The target is the 16S rRNA (guanine(966)-N(2))-methyltransferase RsmD from bacteria, an enzyme that methylates one guanine of ribosomal RNA; the chain used here may be one domain of it. Everything reported below, structures and binding outcomes alike, was computed by models, and none of it was measured in a laboratory.

Target sequence: MMRIVAGAAKGRRLVAPKGFDVRPTTDRVKEALFSSLQPLLPGARVLDLYAGSGGLGLEALSRGAAVVTFVERAQPAVTALRRNIETVGLPGATVVVGDVAKALRGEVEGGPFDLVLADPPYRMPEAELAAVLKALAGHLTDGAAVVIERAARDGSPPWPADLLPGSPRRYGDTALHRADRVPPPEPNHPGQE

Starting binder sequence: SDEEDEREIRRLLREIRRAGQHRLMRSFRRKFRKIKRFDPRDRRFAYRYLIRLLRRYLDYLDQ

A model of the two together, with the target as the first chain:
């Protein structure tokens, strides 16, 4: 059973999308991830890509994020997500129904974002993921974190140059990959201090 | 302590400025100011996170 692990909505139970076998991020994985993210969360603007039922983004909201924007295209997932937003009962949630790549070509409500949480479909082509990660640059604050959940066997995401990767964390068959946004260096200007 | 962490953040910001990264230095200084207003426990963890981030960026500039 999927539930909120900590924060203002701790213990609230979330529903899964109708008609899908969903492998939710376990409580253990959520606790480990969000303990490491806690320094970012107070007042943060968060983007939850491939949001599903919203388990990751709603955890962030419960732990003090000011805004969470959820992007999800599958109607059963959107239905569950909206119900789960009501169950959590906290302000700051916005749902964008649509394709992630298409949404990122325009402005995304609630940005620029301090944290991106993404759980892309298991069989997403690597080139498609690379394009999404590249498109994120225009939507991020300096020093924003990007977290991607993917199968442990899939290896490092195709990070663009402005997303500096850290060491992944593995939990059984799942790995969490994190990168921090570092924009390209400015030209050197001696004397500007 | 918070005081030690604040001194280190200021030192790292000066290093970013010295590297010619003035816009980025100001951006991280704003993050530092925001963190100062956090509750004490959150602030302590956020300071340590900011220090790690600034050190990673300075290492990146040296490449």
């Amino acid at each position: 059973m999927m539930r909120i692990v900590a924060g203002a909505a701790k213990g609230r139970r979330l529903v899964a999308p109708k008609g899908f076998d969903v492998r939710p991020t376990t409580d253990r994985v959520k606790e480990a991830l969000f303990s490491s993210l806690q320094p970012l969360l107070p007042g943060a603007r968060v983007l939850d890509l491939y949001a599903g039922s919203g388990g990751l983004g709603l955890e962030a909201l419960s732990r003090g994020a000011a805004v969470v924007t959820f992007v999800e295209r599958a109607q059963p997932a959107v239905t569950a997500l909206r119900r789960n937003i009501e169950t959590v009962g906290l302000p700051g949630a916005t749902v964008v129904v649509g394709d992630v790549a298409k949404a990122l070509r325009g402005e995304v409500e609630g940005g620029p974002f301090d944290l991106v949480l993404a759980d892309p479909p298991y069989r997403m082509p690597e080139a498609e993921l690379a394009a999404v990660l590249k498109a994120l640059a225009g939507h991020l604050t300096d020093g924003a974190a990007v977290v991607i959940e993917r199968a442990a066997r899939d290896g490092s995401p195709p990070w663009p140059a402005d997303l500096l990767p850290g060491s992944p964390r593995r939990y059984g068959d799942t790995a969490l990959h994190r990168a921090d946004r570092v924009p390209p260096p400015e030209p050197n200007h001696p004397g500007q201090e | 302590s918070d005081e030690e962490d604040e001194r280190e953040i200021r030192r790292l910001l000066r290093e970013i400025r010295r590297a010619g990264q003035h816009r980025l230095m100001r951006s991280f200084r704003r993050k530092f100011r925001k963190i100062k207003r956090f509750d004490p426990r959150d602030r302590r963890f956020a300071y340590r996170y900011l220090i790690r981030l600034l050190r990673r960026y300075l290492d990146y500039l040296d490449q």

The starting binder was a 63-residue helical miniprotein that met the target mainly through its second and third helices. Helix 2 and the loop before it lay along target Asp142, Gly143, Pro183, Pro185 and Glu186. There, binder Arg23 formed a salt bridge with target Asp142, while Leu24 and Phe28 supplied greasy contact. Helix 3 ran past target Pro39, Leu40, Leu164, Arg178, Asp180 and Val182. Its Tyr49 and Arg56 combined packing with polar contacts, and Arg56 also formed a salt bridge with target Asp180. Phe38, in the loop between these helices, rested on target Pro42.

Each step below tested one or two replacements on the best design so far, called the parent. A variant became the new parent only if it was predicted to bind better.

### Step 1: R23K and F38Y

R23K sat in helix 2 and F38Y in the loop before helix 3. One would have expected this variant, from the predictions, to bind the target more weakly than the parent, which was kept. Arg23 had paired with target Asp142; Lys23 lost that salt bridge but kept its backbone hydrogen bond to target Glu186 and packed on that residue. Tyr38 stayed against target Pro42, as Phe38 had. The lost salt bridge may have contributed, but the two replacements were not separated.

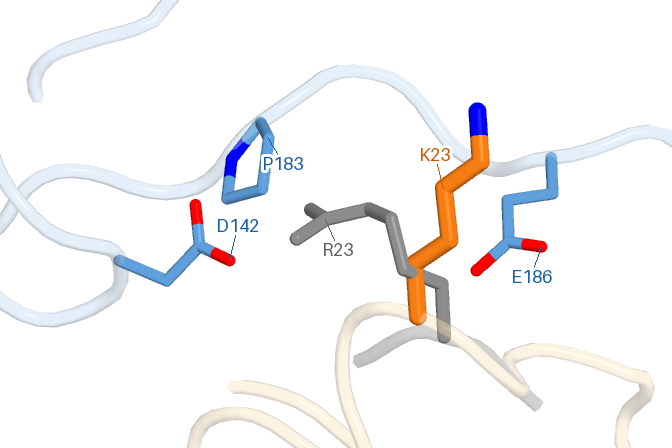
R23K in close-up, with the old side chain in gray, the new one in orange, and target Asp142, Pro183 and Glu186 in blue. Dashes in these pictures mark polar contacts in a single prediction; the text counts only contacts that most of the models share.

### Step 2: A46R

A46R lay in helix 3. With it in place, contact with the target was predicted to weaken, so the parent stayed. Ala46 had packed on target Pro39. Arg46 instead packed on target Pro42, and its side chain hydrogen-bonded to that residue's backbone. Elsewhere, binder Arg56 lost its packing on target Leu164. A long, charged side chain probably suited this spot less well than a small one, despite the added hydrogen bond.

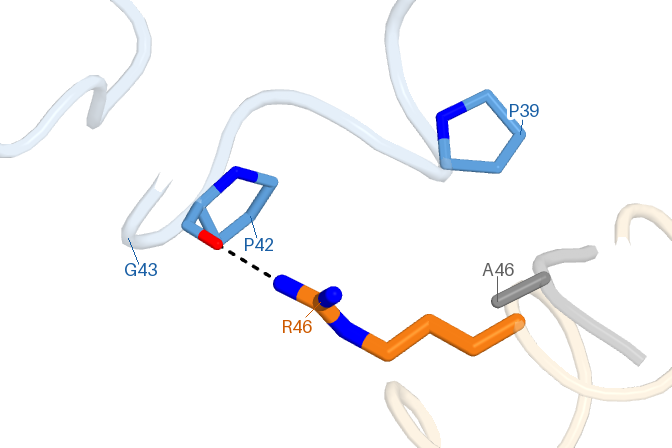
A46R in close-up, with target Pro39, Pro42 and Gly43.

### Step 3: Y57I

Y57I was also in helix 3. In the modelling, it appeared to boost binding, and Ile57 was carried forward in the new parent. Tyr57 and Ile57 both packed on target Val182, so the contact survived a change from an aromatic ring to a smaller, branched aliphatic chain. The backbone hydrogen bond from binder His22 to target Glu186 disappeared. The likeliest reason for the gain is that a purely hydrophobic side chain matched valine better than one carrying a hydroxyl.

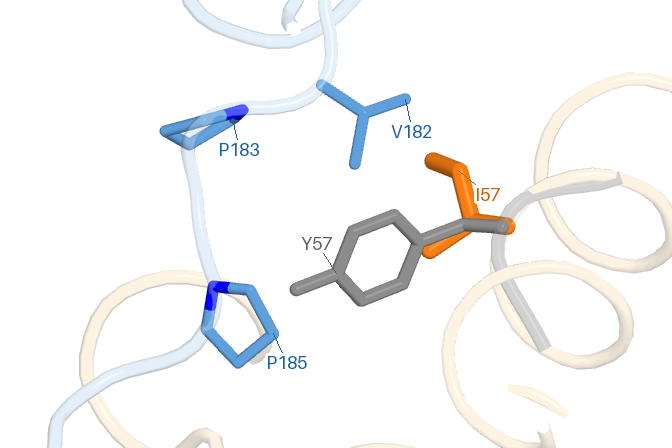
Y57I in close-up, with target Val182, Pro183 and Pro185.

### Step 4: Y49W and R56S

Both replacements, Y49W and R56S, fell in helix 3. Provided they were present, the binder's hold on the target was predicted to loosen greatly, and the parent remained. Tyr49 had packed on target Pro39, Leu40 and Arg178 and hydrogen-bonded to Arg178 and Asp180; Trp49 kept only the packing on Pro39 and Leu40. Arg56 had paired with target Asp180, hydrogen-bonded to the backbones of Leu164 and Pro165, and packed on Leu164. Ser56 held none of this. A new salt bridge from binder Arg23 to target Glu186 did not make up for it. Short, uncharged serine could not replace arginine's charge, though the share owed to each replacement is unknown.

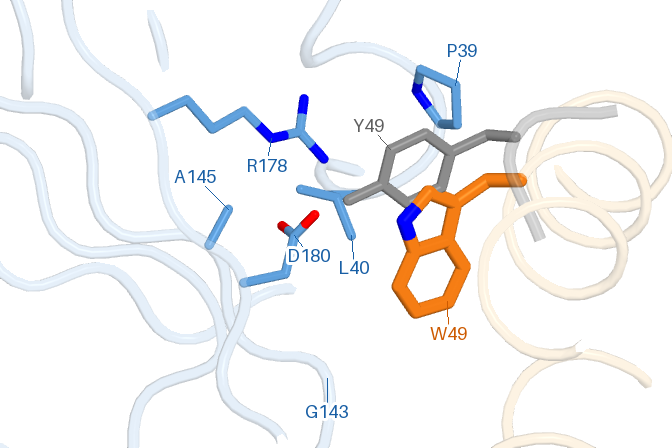
Y49W in close-up, with target Pro39, Leu40, Gly143, Ala145, Arg178 and Asp180.

### Step 5: L53Y and I57R

L53Y and I57R, again in helix 3, were assessed together; the binder was predicted to fall far short of the parent, which stayed. Leu53 had packed on target Gly143 and Asp180, and Ile57 on target Val182. The variant could not be placed on the target reliably, so its new contacts cannot be read. A bulkier ring at 53 and a charge facing valine at 57 are both plausible causes, and the pair leaves them tangled.

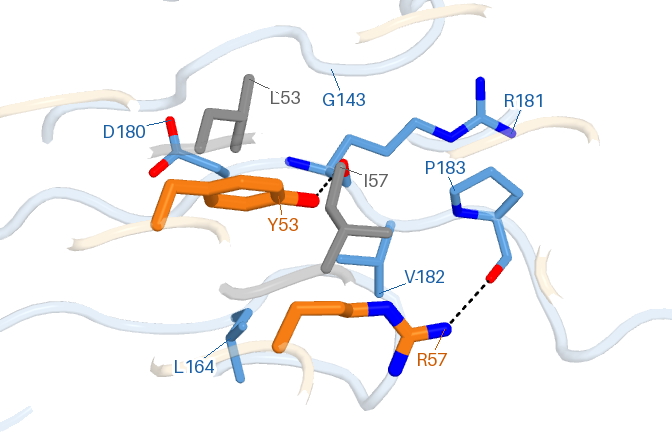
L53Y and I57R in close-up, with target Gly143, Leu164, Asp180, Arg181, Val182 and Pro183.

### Step 6: Y60H

Y60H stood near the end of helix 3. One would have expected the variant, on the computed result, to bind the target more tightly than the parent, and His60 was carried forward. Tyr60 had packed on target Leu164 and Val182, whereas His60 was modelled against Leu164 alone. The backbone hydrogen bond from binder His22 to target Glu186 returned. Histidine's smaller ring may have fitted more easily, but the contacts alone do not account for the gain.

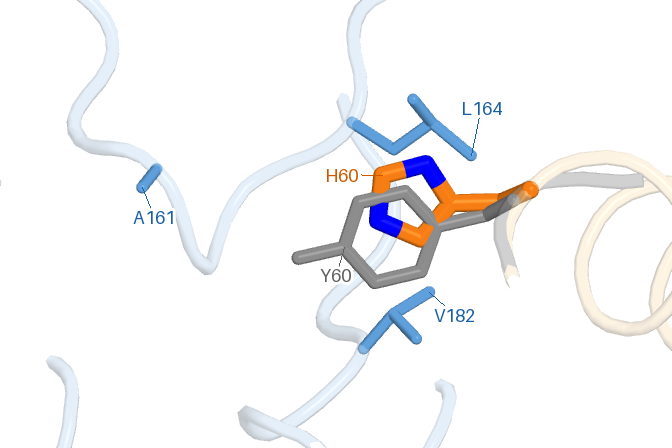
Y60H in close-up, with target Ala161, Leu164 and Val182.

### Step 7: D42E

D42E was at the start of helix 3. When it was applied, contact with the target was predicted to persist at about the same strength, and the parent kept Asp42. Both acids packed on target Pro42, although binder His22 lost its backbone hydrogen bond to target Glu186. Glutamate is one carbon longer but carries the same charge, which probably explains the small effect.

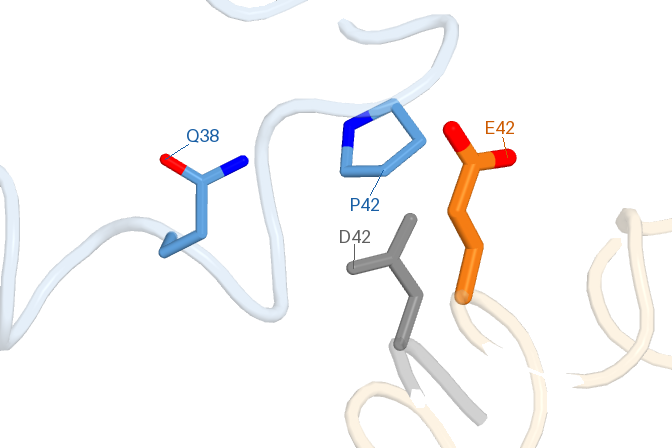
D42E in close-up, with target Gln38 and Pro42.

### Step 8: A19M and D39S

A19M was in helix 1 and D39S in the loop before helix 3. In the modelling, the pair appeared to boost binding, and both Met19 and Ser39 entered the new parent. Neither position had a steady contact with the target before or after. The contacts therefore do not explain the gain, nor do they show which replacement mattered.

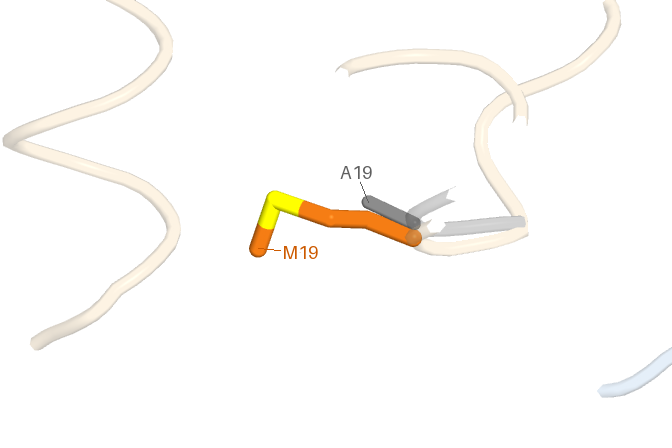
A19M in close-up, where no target residue lies close enough to be drawn.

### Step 9: F45L and Y49M

F45L and Y49M were neighbors in helix 3. Provided both were present, the hold on the target was predicted to loosen, and the parent stayed. Leu45 packed on target Pro39, as Phe45 had. Met49 kept Tyr49's packing on target Pro39 and Leu40 but lost its hydrogen bond to target Arg178. Binder Ala46 gained packing on Pro39. Methionine has no hydroxyl with which to keep that hydrogen bond, a likely cost, although F45L was not tested apart from it.

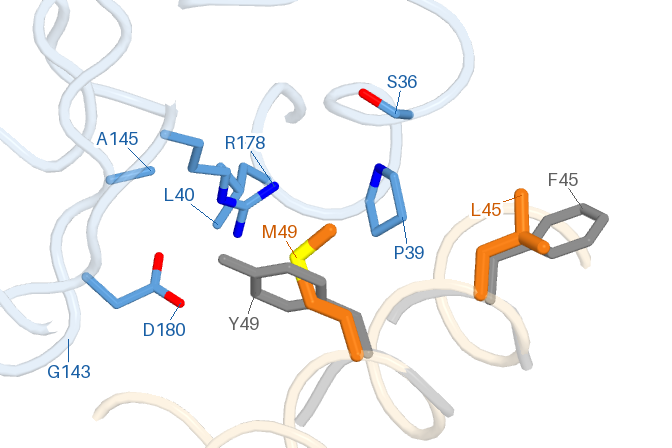
Y49M and F45L in close-up, with target Ser36, Pro39, Leu40, Gly143, Ala145, Arg178 and Asp180.

### Step 10: F28Y and H60V

F28Y, in helix 2, and H60V, in helix 3, were assessed together; the binder was predicted to do far worse than the parent, which was retained. Phe28 had packed on target Asp142 and Gly143, and His60 on target Leu164 and Val182. No trustworthy placement emerged for the variant, so the fate of these contacts is unclear. The hydroxyl added at 28 may have been unwelcome in a tight contact, but the loss cannot be assigned to either replacement.

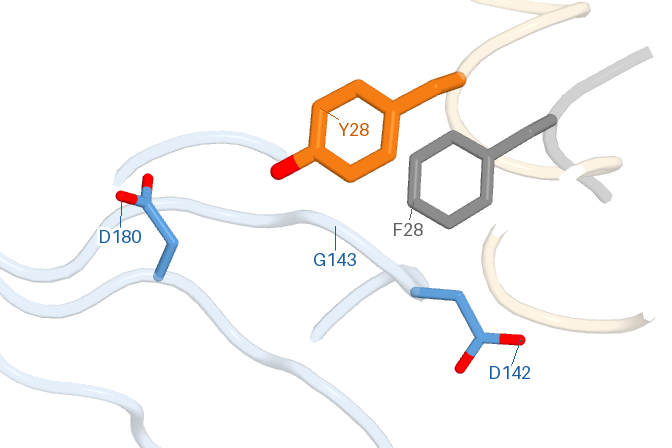
F28Y in close-up, with target Asp142, Gly143 and Asp180.

### Step 11: F38Y

F38Y now appeared by itself in the loop before helix 3. One would have expected this variant, from the predictions, to bind more weakly than the parent, which kept Phe38. Tyr38 still packed on target Pro42, and its side chain gained a hydrogen bond to that residue's backbone. Binder Leu61 also gained packing on target Pro185. The extra contacts did not pay off, perhaps because a polar hydroxyl was costly beside a greasy proline.

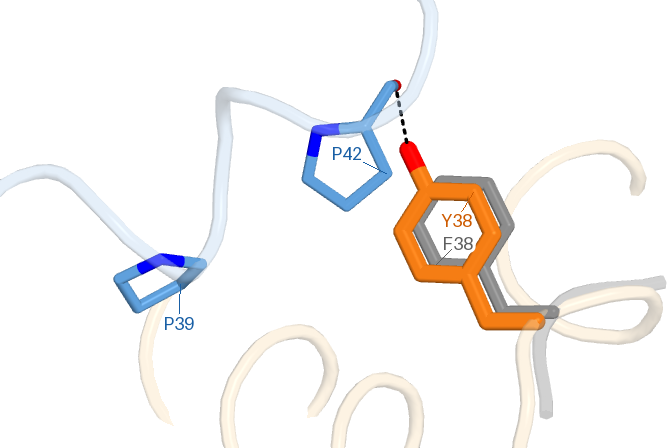
F38Y in close-up, with target Pro39 and Pro42.

### Step 12: Q21E

Q21E was in the loop before helix 2. With it applied, contact with the target was predicted to hold at about the parent's strength, and Gln21 stayed. Both side chains packed on target Pro185 and hydrogen-bonded to the backbone of target Glu186. Glu21, however, brought a negative charge near that negative residue, and the backbone hydrogen bond from binder His22 to Glu186 was lost. The retained contacts probably offset any repulsion.

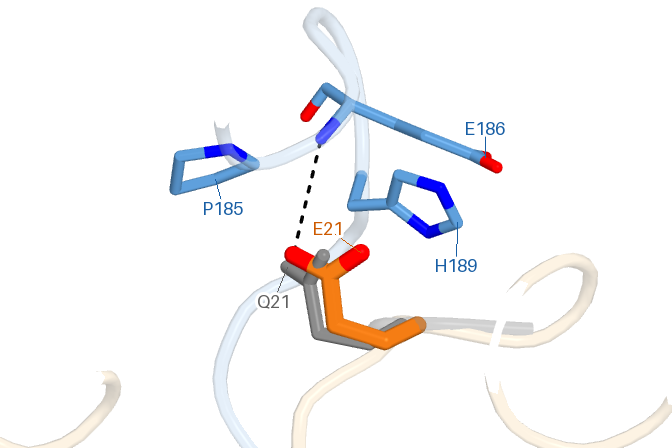
Q21E in close-up, with target Pro185, Glu186 and His189.

### Step 13: G20N and R56W

G20N was in the loop before helix 2 and R56W in helix 3. In the modelling, the pair appeared to compromise binding severely, so the parent stayed. Gly20 had made only slight contact with target Glu186. Arg56 had formed the salt bridge with target Asp180, along with packing on Leu164 and hydrogen bonds to the backbones of Leu164 and Pro165. The variant's position on the target was too uncertain to read. Tryptophan carries no charge to pair with Asp180, a probable part of the loss, but G20N remains a possible contributor.

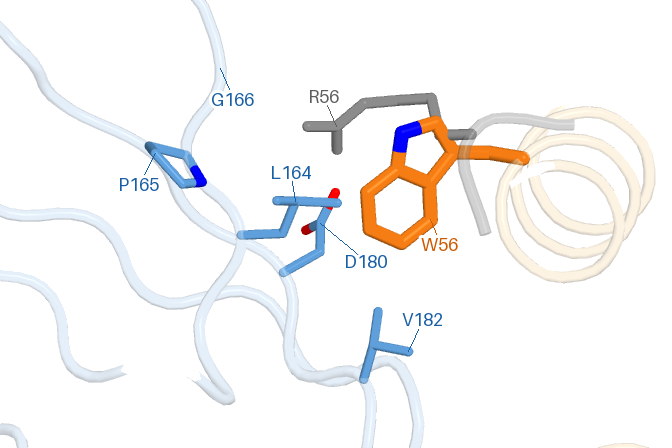
R56W in close-up, with target Leu164, Pro165, Gly166, Asp180 and Val182.

### Step 14: R23F and L24S

R23F and L24S were adjacent in helix 2. Provided both were present, the binder's grip was predicted to loosen greatly, and the parent was kept. Arg23 had made a backbone hydrogen bond to target Glu186, and Leu24 had packed on target Asp142 and Pro183. The model gave no dependable placement for the variant. Small, polar serine offers less greasy surface than leucine, and phenylalanine removes a positive charge from an acidic neighborhood; either could have hurt.

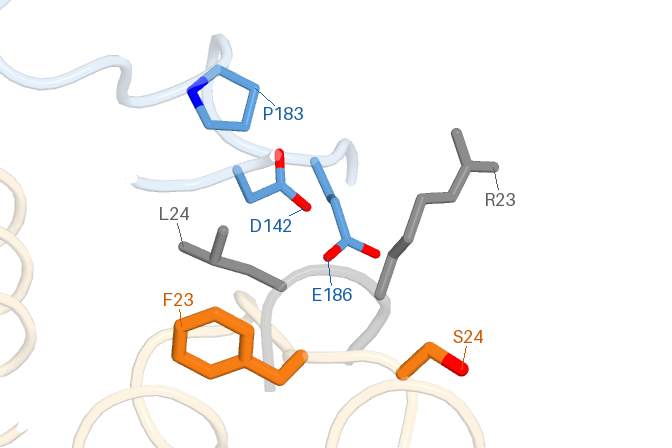
R23F and L24S in close-up, laid onto the earlier design's pose, with target Asp142, Pro183 and Glu186.

### Step 15: F45L and L50N

F45L and L50N, both in helix 3, were assessed together; the binder was predicted to outperform the parent, and Leu45 and Asn50 were carried forward. Leu45 kept the packing on target Pro39, while position 50 had no steady target contact before or after. Several contacts vanished: binder Lys31's salt bridge with target Asp114 and hydrogen bond to Thr141, and Arg56's hydrogen bond to the backbone of Leu164. The contacts thus leave the gain unexplained, and the two replacements were not separated.

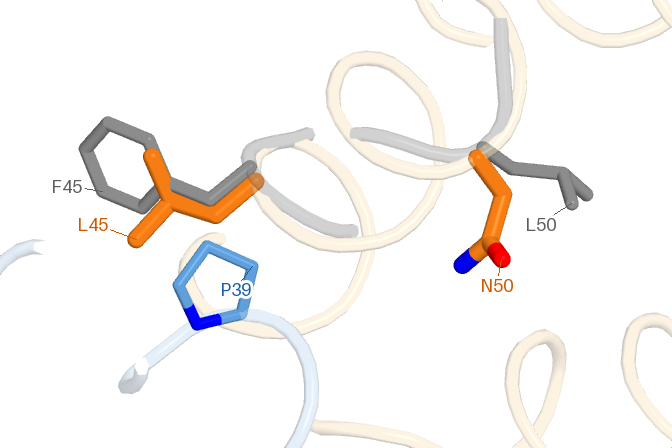
F45L and L50N in close-up, with target Pro39.

### Step 16: H22R and L45P

H22R was in helix 2 and L45P in helix 3. One would have expected the variant, as computed, to bind about as tightly as the parent, which stayed. Arg22 kept the backbone hydrogen bond to target Glu186, and Pro45 still packed on target Pro39. That hydrogen bond does not use the side chain, which probably helps explain why the swap at 22 was tolerated.

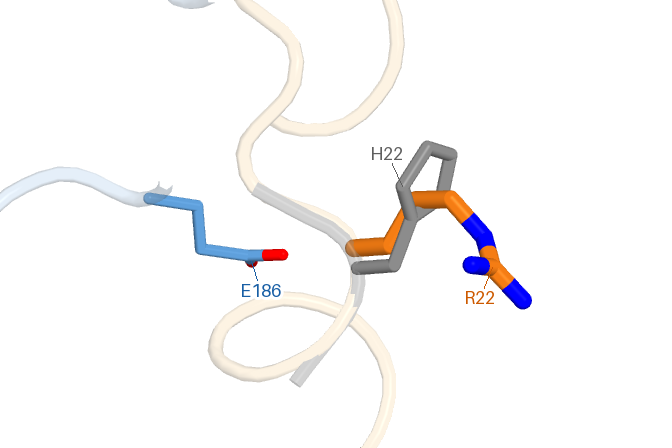
H22R in close-up, with target Glu186.

### The final design

The best design was the parent from step 15, carrying A19M, D39S, F45L, L50N, Y57I and Y60H. It was predicted to bind far better than the starting binder, with a confidently modelled interface.

Final binder sequence: SDEEDEREIRRLLREIRRMGQHRLMRSFRRKFRKIKRFSPRDRRLAYRYNIRLLRRILDHLDQ

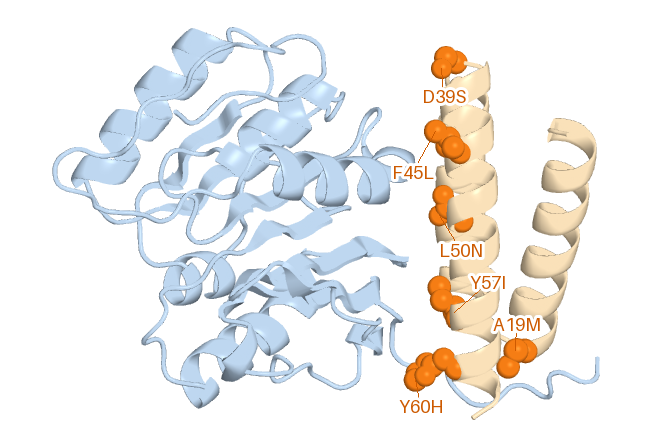
The whole final complex, with the target in pale blue, the binder in pale orange, and the side chains that differ from the start as orange spheres.

### What this target wants from a binder

The predictions favored a greasy helix 2 face, with Leu24 and Phe28 against target Asp142, Gly143 and Pro183. They also favored arginine at 23, beside the acidic Asp142 and Glu186. Changes at all three positions accompanied losses, though always in pairs.

On helix 3, the predictions favored arginine at 56, facing target Asp180, and tyrosine at 49, which packed on Pro39 and Leu40 while hydrogen-bonding to Arg178. Every variant lacking either did worse, but again only in pairs. Leucine at 53 has similar, unseparated support.

Evidence from single replacements was firmer. It favored phenylalanine over tyrosine at 38, small alanine over arginine at 46, isoleucine over tyrosine at 57 against target Val182, and histidine over tyrosine at 60 near Leu164. Asp or Glu served about equally at 42, as did Gln or Glu at 21.

The predictions advised against giving up the charge at 56, and against adding polar groups where the binder meets proline or valine. They also warned against counting contacts: added hydrogen bonds accompanied losses at 38 and 46, while the His22 backbone hydrogen bond came and went without tracking the outcome. Finally, the gains with A19M and D39S, and with F45L and L50N, belong to the pairs, and their cause remains open.